Client: The target is a DNA-binding prophage protein from Enterobacterales.

Target sequence: MSALRNIFRMAGREKLETSPRLSNQALGLSGASRAGTKQAIPDAMFQVVYQKALERDAGFAATLKLARLMGLRSQEAVQCSASLKSWRKQLEQPEPKLHVVFGTKGGRPRQTRVLDVAAVKEAVEQAIAVAEQRGGKLIDKLDLKQAMNYWRTHTTRIGLKGCHSPHSLRYAWAQDALAFYQQNGFSRQETRALVSMDLGHGDGRGRYVERVYSRST

Starting binder: SEMREEIYARYEEFLEEARTSDDPVELLYQLARDIYEIAREFGDFDEAELILDDIFEDVEDLAFLGELDIDPEDAEEIREEFRERFARQ

This is the structural model for those sequences.
């Protein structure tokens, strides 16, 4: 149970039953303000589940690492094999951006910001090596439905369940992106808008989010 | 596909409604039911299940960022309920 909730309950003078959006602006409180909800995966725990993935299937492990390092949606991750060589080439550019083409929201390609170029380069090279030894696919299933079933089953088996689900990989990437933008001088509001766009959420938010994102890209 | 377009159009309506709702979790449940009914009309539950998963990943992102007032555990429970219903078809 969160100590912050106990403090507020004991005080009795102010209710923090206001919008969770206000609570989440205090960076690092989103998981704490919703104790018992999904949380970003800690780096130490990611290493544990990654090693378990390696023991089961090198293709699955490579996919898991790419999802963590690039903030991929599950359907983007399981379909990423066809993009690996393009990503390797794109990573050679100054200030690289990777084109995510398969499995995207609404089928629309997006570009994603690379937060840790060295780590992503290494993960892409490892993924290419694995894919080439198994016919070009990291998740070697006949169709997307089967690939997604495999992903759900194996992410559960390595311990990505409960408050650290497969989606906790994206939450951890989002926290990395927040820190990245703050280090580059963006305001808290600008940083949230930029991370939202990086995750593929721009539709329905209005022109403000698109204007901020356009300035940074 | 026409089904995909109809489902995403319903999702956009949900996003607009949920911004001001006192009970966005109930609206999310109604969205999941609407996706199921659209899938029934088009006869393609496999594709609809993939779209459901995609939409619910989006909802979890927005909840994490504070853009939707929905507990991600509630969203996961709804998603799992309807995934099971889709699998029975």
């Amino acid at each position: 149970m969160s100590a912050l909730r106990n403090i507020f309950r004991m005080a009795g003078r102010e209710k923090l039953e206001t919008s969770p959006r206000l609570s989440n602006q205090a960076l690092g409180l989103s998981g704490a303000s919703r104790a018992g909800t999904k949380q970003a995966i800690p780096d130490a725990m990611f290493q544990v589940v990654y090693q378990k993935a390696l023991e089961r299937d090198a293709g699955f492990a490579a996919t898991l690492k790419l999802a963590r390092l690039m903030g991929l949606r599950s359907q983007e991750a399981v379909q990423c094999s066809a993009s690996l060589k393009s990503w390797r080439k794109q990573l050679e550019q100054p200030e690289p951006k990777l084109h995510v083409v398969f499995g995207t929201k609404g089928g629309r390609p997006r570009q994603t910001r690379v937060l840790d170029v060295a780590a992503v380069k290494e993960a892409v090279e490892q993924a290419i090596a694995v894919a080439e030894q198994r016919g070009g696919k990291l998740i070697d299933k006949l169709d997307l439905k089967q690939a997604m079933n495999y992903w759900r089953t194996h992410t559960t088996r390595i311990g990505l369940k409960g408050c650290h689900s497969p989606h906790s990989l994206r939450y951890a990437w989002a926290q990395d992106a927040l820190a990245f933008y703050q280090q580059n001088g963006f305001s808290r509001q600008e940083t949230r808008a930029l991370v939202s766009m990086d995750l593929g959420h721009g539709d329905g938010r209005g022109r403000y989010v698109e204007r901020v994102y356009s300035r940074s890209t | 596909s026409e089904m995909r377009e109809e489902i995403y159009a319903r999702y956009e309506e949900f996003l607009e409604e949920a911004r001001t709702s006192d009970d966005p979790v109930e609206l999310l449940y109604q969205l999941a039911r609407d996706i199921y009914e659209i899938a029934r009309e088009f006869g393609d539950f496999d594709e609809a299940e993939l779209i459901l998963d995609d939409i619910f990943e989006d909802v979890e992102d927005l909840a994490f960022l504070g853009e939707l007032d929905i507990d991600p555990e509630d969203a996961e429970e709804i998603r799992e309920e309807f995934r099971e219903r889709f699998a029975r078809q």

Consultant: All structures and binding effects here are computed, and none of these binders has been made or tested.

Client: The first candidate carries E49R, D58N and F64W. How does it fare?

Consultant: It ranks far lower, with no reliable predicted pose. In the starting binder, Glu49 pairs with target Lys145 and Arg152, Asp58 with target Arg73 and Lys105, and Phe64 rests on target Tyr171. Reversing one negative charge and removing another probably suits this basic surface poorly, though the larger ring could contribute.

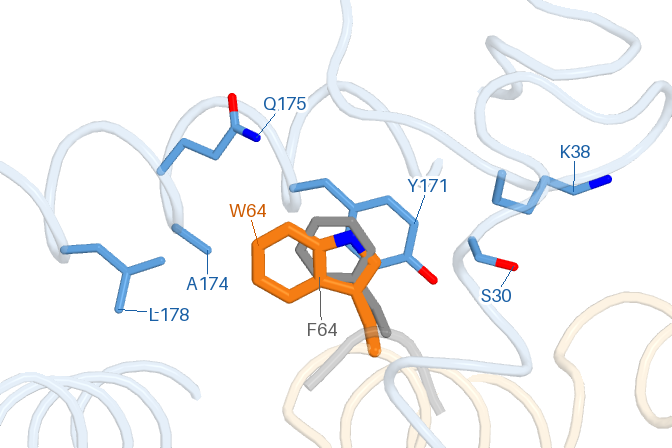
F64W near target Tyr171, Ala174 and Gln175, with the old side chain gray, the new one orange and target residues blue. Dashes in these pictures mark polar contacts in a single prediction; the description keeps to bonds found in a majority of the models.

Client: What about Y8E, D71S and E73D?

Consultant: Computed binding goes up, and this becomes the parent. On the binder's fourth helix, Glu73 lay against target Gly36; in a shifted pose, the shorter Asp73 hydrogen-bonds to target Thr37 and the Lys38 backbone. That may explain the gain, since Glu8 largely gives up the tyrosine's contact with target Gly106, and position 71 is peripheral before and after.

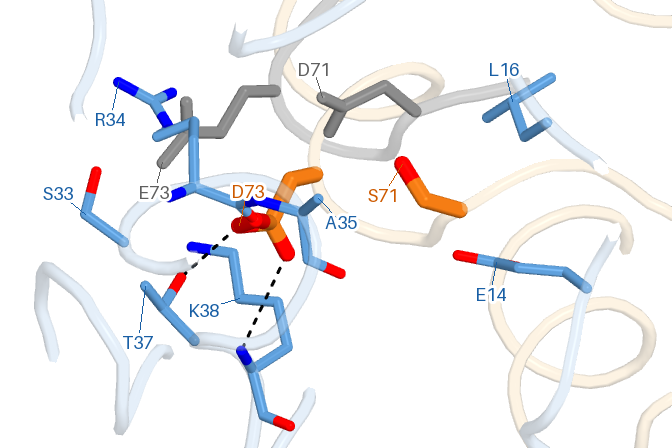
E73D and D71S beside target Arg34, Ala35, Thr37 and Lys38.

Client: And E16S, D53R and F64M on that parent?

Consultant: They are predicted to weaken binding. Asp53, on the binder's third helix, formed a salt bridge with target Arg152. Arginine there reaches target Met148 and Asn149 but puts like charges together, a plausible cost. Met64 keeps contact with target Tyr171 and adds Ala174, while binder position 16 stays off the interface.

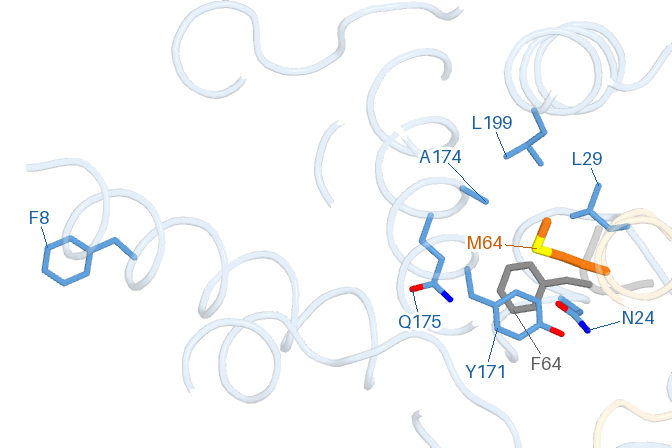
F64M near target Tyr171, Ala174 and Gln175.

Client: What happens with D61V, L62A and E76Q?

Consultant: Predicted affinity decreases sharply. Binder Asp61 hydrogen-bonded to target His167 and His201 and paired with Arg170; valine occupies the site but can form none of those bonds. Ala62 loses the leucine's contact with target Arg205, and Gln76 reduces a salt bridge with target Lys38 to a hydrogen bond. Any of these could matter.

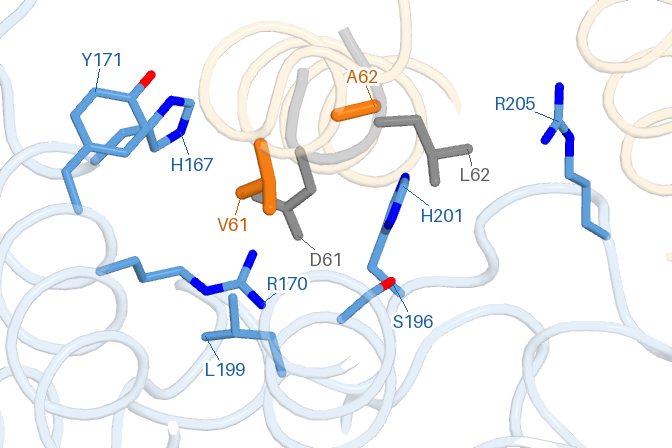
D61V and L62A among target His167, Arg170, His201 and Arg205.

Client: Next, R4H, D54Y and L65Y?

Consultant: This candidate ranks far below the parent. Binder Asp54 held target Arg73 through a salt bridge and a backbone hydrogen bond, whereas tyrosine only leans on target Lys105. Tyr65 lies against target His201, abandoning the leucine's contacts with Arg192 and Ser196. Binder position 4 was marginal already, so the tyrosines are the likelier causes.

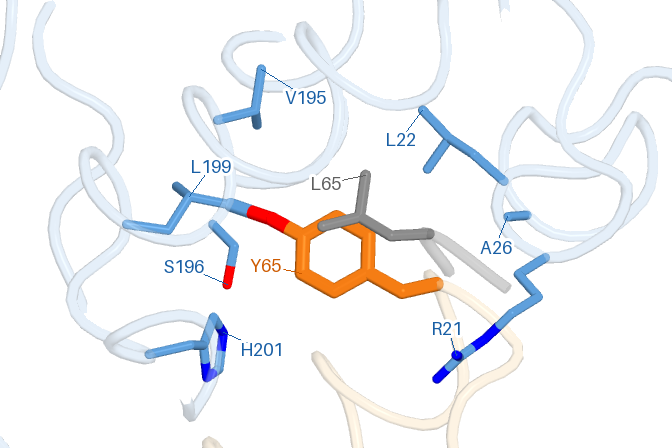
L65Y near target Val195, Ser196, Leu199 and His201.

Client: How do L50G, D73S and R85K do?

Consultant: They bring a large predicted loss. Binder Leu50 nestled against target Leu144 and Met148; glycine has no side chain to do so and tends to destabilize helices. Ser73 trades the aspartate's bonds to target Thr37 and Lys38 for a bond to the Gly36 backbone. Binder position 85 makes no lasting contact either way.

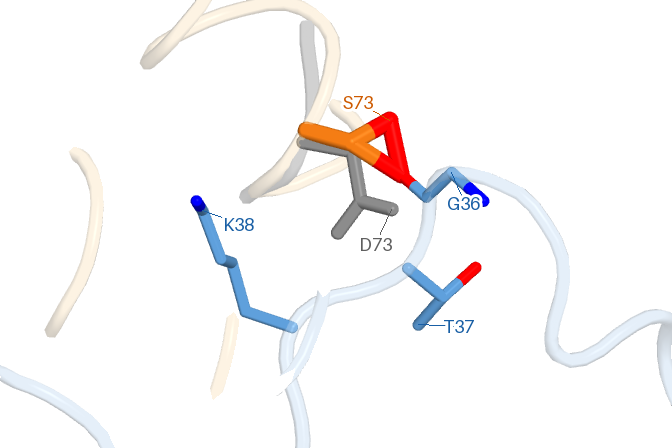
D73S beside target Gly36, Thr37 and Lys38, with the old binder superimposed on the new pose.

Client: And R4Y, L50A and D73A?

Consultant: Computed binding again goes down steeply. Ala50 retains the backbone hydrogen bond to target Gln75 but loses Leu144 and Met148. Alanine favors helices, so missing hydrophobic bulk is a better shared explanation for both position 50 variants. However, Ala73 also gives up the bonds to the target loop, and Tyr4 settling on target Gly106 does not compensate.

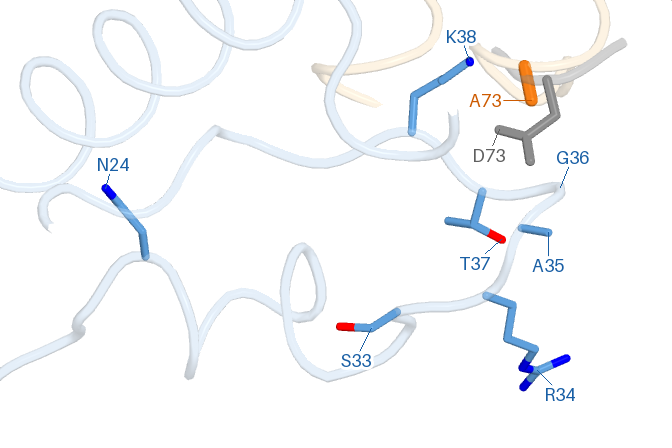
D73A beside target Gly36, Thr37 and Lys38.

Client: What do D53K, D54A and F64L give?

Consultant: A much lower rank, and no dependable pose to inspect. The parent's Asp53 and Asp54 paired with target Arg152 and Arg73, so lysine and alanine presumably remove attraction and add repulsion. Leu64 also replaces the aromatic ring beside target Tyr171, with an effect that cannot be separated.

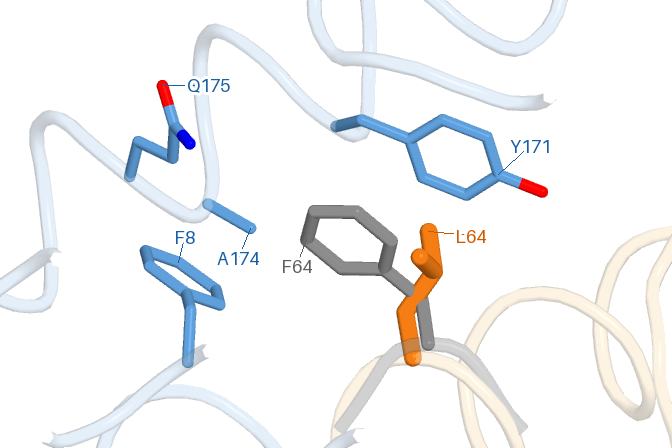
F64L near target Tyr171, Ala174 and Gln175, with the variant overlaid on the parent's pose.

Client: Suppose the mutations are E26R, D58L and D61Y.

Consultant: They are predicted to weaken binding greatly, and the placement is again uncertain. Binder Glu26 had no stable contact, but Asp58 and Asp61 together engaged target Arg73, Lys105, Arg170 and His201. Bulky, uncharged replacements would probably leave that cluster without suitable partners.

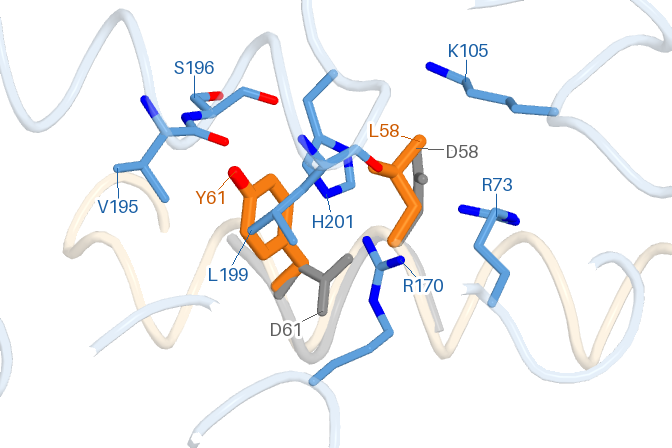
D61Y and D58L near target Arg73, Lys105, Arg170 and His201, with the variant overlaid on the parent's pose.

Client: What about E8K, D54T and D61Q?

Consultant: Predicted affinity decreases. Thr54 hydrogen-bonds to target Gln75 in place of the aspartate's hold on Arg73. Gln61 lies against target Arg170, Tyr171, Leu199 and His201 without the former polar bonds, and Lys8 brings positive charge near target Arg108. Binder Asp58 picks up target Arg170 as the pose moves, perhaps softening the loss.

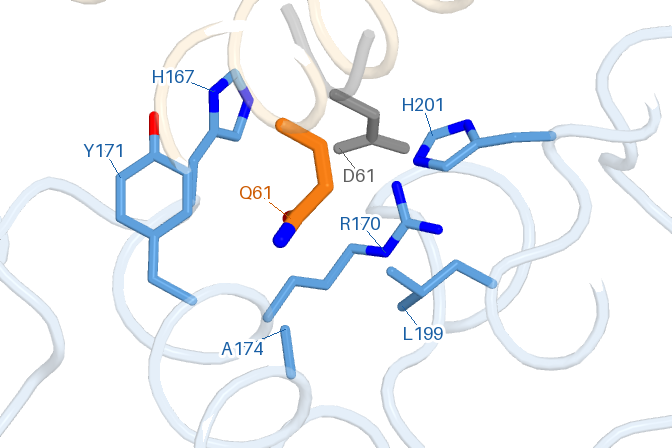
D61Q among target Arg170, Tyr171, Leu199 and His201.

Client: And E60A, E76L and R85K?

Consultant: The predicted loss is large. Binder Glu60 lay on target His167 and hydrogen-bonded to Tyr171; alanine hardly reaches either ring. Leu76 finds target His167 but forfeits the salt bridge to Lys38, while Lys85 remains out of contact. Binder Glu57 also loses some contacts with target Ser74 and His167, suggesting the disturbance spreads.

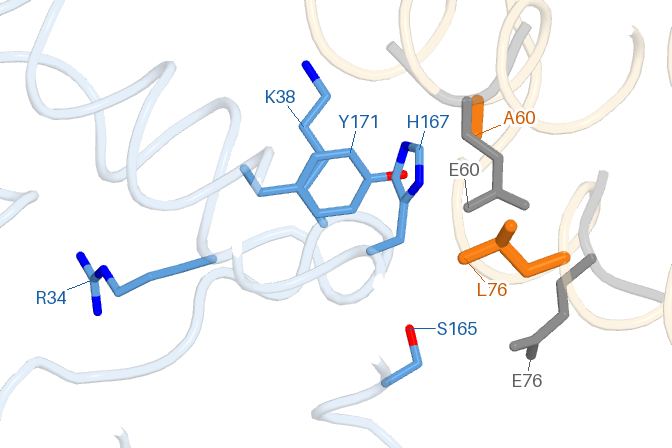
E76L and E60A near target Lys38, Ser165, His167 and Tyr171.

Client: How does a candidate with I55K, D74L and E76N compare?

Consultant: It ranks lower. Asn76 has no lasting target contact, whereas glutamate paired with target Lys38. Binder position 74 only grazes the target before and after. Position 55 stays off the interface, though lysine replacing isoleucine might disturb the binder's own packing.

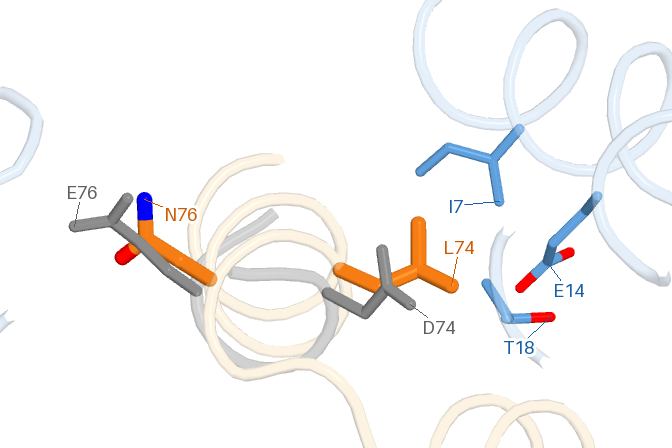
D74L and E76N with target Ile7, Glu14 and Thr18, the old binder superimposed on the new pose.

Client: What comes of D46W, E60I and E77D?

Consultant: Computed binding goes down markedly. Trp46 still touches target Lys145 but cannot form the aspartate's salt bridge. Ile60 contacts target His167 and Tyr171 without the glutamate's hydrogen bond, and its branching near the backbone may suit the helix less well. Binder position 77 stays away from the target.

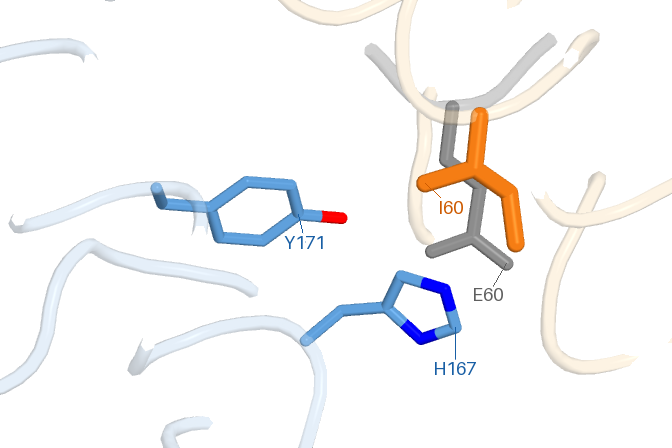
E60I beside target His167 and Tyr171.

Client: And V25E, D58E and D73E?

Consultant: The candidate ranks far lower. Glu58 keeps target Lys105 and His201 but loses Arg73, and Glu73 keeps its bond to the target's Lys38 backbone but not to Thr37. Side-chain length may therefore matter as well as charge. These modest changes do not fully explain the drop; Glu25, outside the interface, could affect the binder's fold.

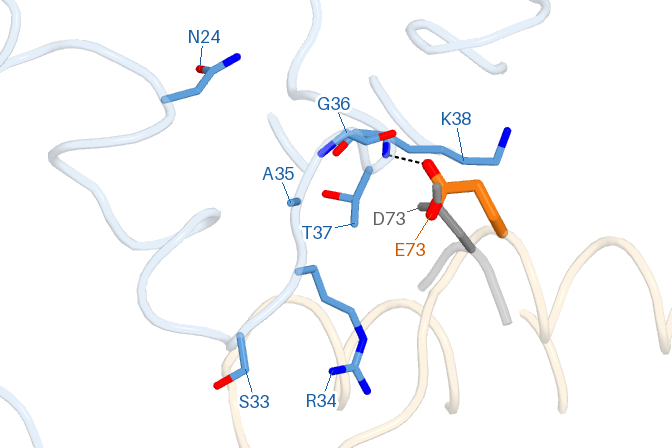
D73E beside target Gly36, Thr37 and Lys38.

Client: What about I51A, E60L and P72L?

Consultant: Predicted affinity increases, making this the new parent. Leu60 trades the glutamate's hydrogen bond for nonpolar contact with target Tyr171 and stays on His167. Leu72 keeps the proline's contact with target Lys38 and also reaches Tyr171, while position 51 remains off the interface. Binder Glu76 exchanges its Lys38 salt bridge for hydrogen bonds to target Ser165 and Tyr171. Enclosing that tyrosine plausibly helps, but Ile60 touched the same rings in a lower-ranked candidate, so position 60 alone cannot take the credit.

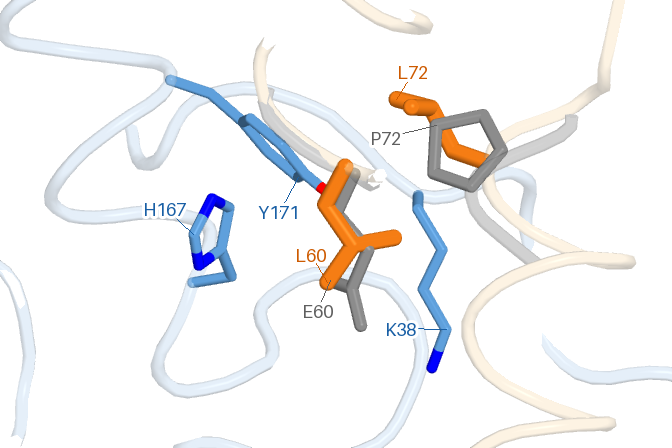
E60L and P72L near target Lys38, His167 and Tyr171.

Client: From there, what do E8Y, D54L and L60K do?

Consultant: They are predicted to weaken binding substantially. In this parent, Glu8 has a salt bridge to target Lys105; tyrosine merely rests on Lys105 and Gly106. Leu54 touches target Gln75 instead of holding Arg73, and Lys60 keeps target His167 but loses Tyr171. Binder Leu50 also slips off target Met148.

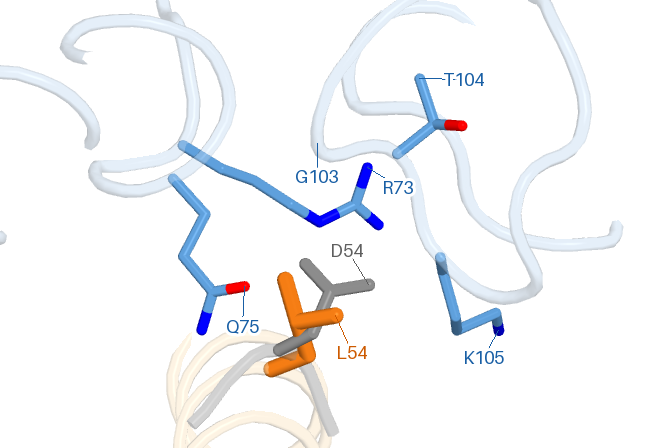
D54L near target Arg73, Gln75 and Lys105.

Client: Which design is best overall?

Consultant: The one carrying Y8E, I51A, E60L, D71S, P72L and E73D. It ranks far above the start, with a confidently predicted interface.

Final binder: SEMREEIEARYEEFLEEARTSDDPVELLYQLARDIYEIAREFGDFDEAELALDDIFEDVLDLAFLGELDISLDDAEEIREEFRERFARQ

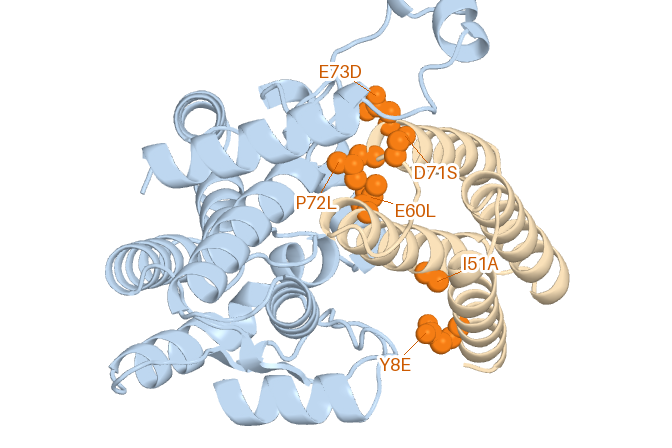
The final complex, with the target pale blue, the binder pale orange and side chains that differ from the start as orange spheres.

Client: So what does this target want from a binder?

Consultant: The predictions favor an acidic third helix with well-placed hydrophobic residues, although every mutation came in a group, so individual roles are inferred. Binder Asp54, Asp58 and Asp61 meet the target's Arg73, Lys105 and Arg170 cluster, and Glu57 hydrogen-bonds to target Ser74. Further out, binder Asp46 and Glu49 pair with target Lys145, Glu8 with Lys105, and Glu67 with Arg192 and Arg205.

Nonpolar bulk is favored at binder Leu50, against target Leu144 and Met148, and at Leu65, against target Leu178 and Val195. Binder Leu60, Phe64 and Leu72 surround target Tyr171, with Glu76 supplying a hydrogen bond, while the short Asp73 holds the target's Lys38 backbone.

The predictions argue against adding positive charge along the third helix, replacing its central aspartates with neutral or longer side chains, and shrinking positions 50 or 60.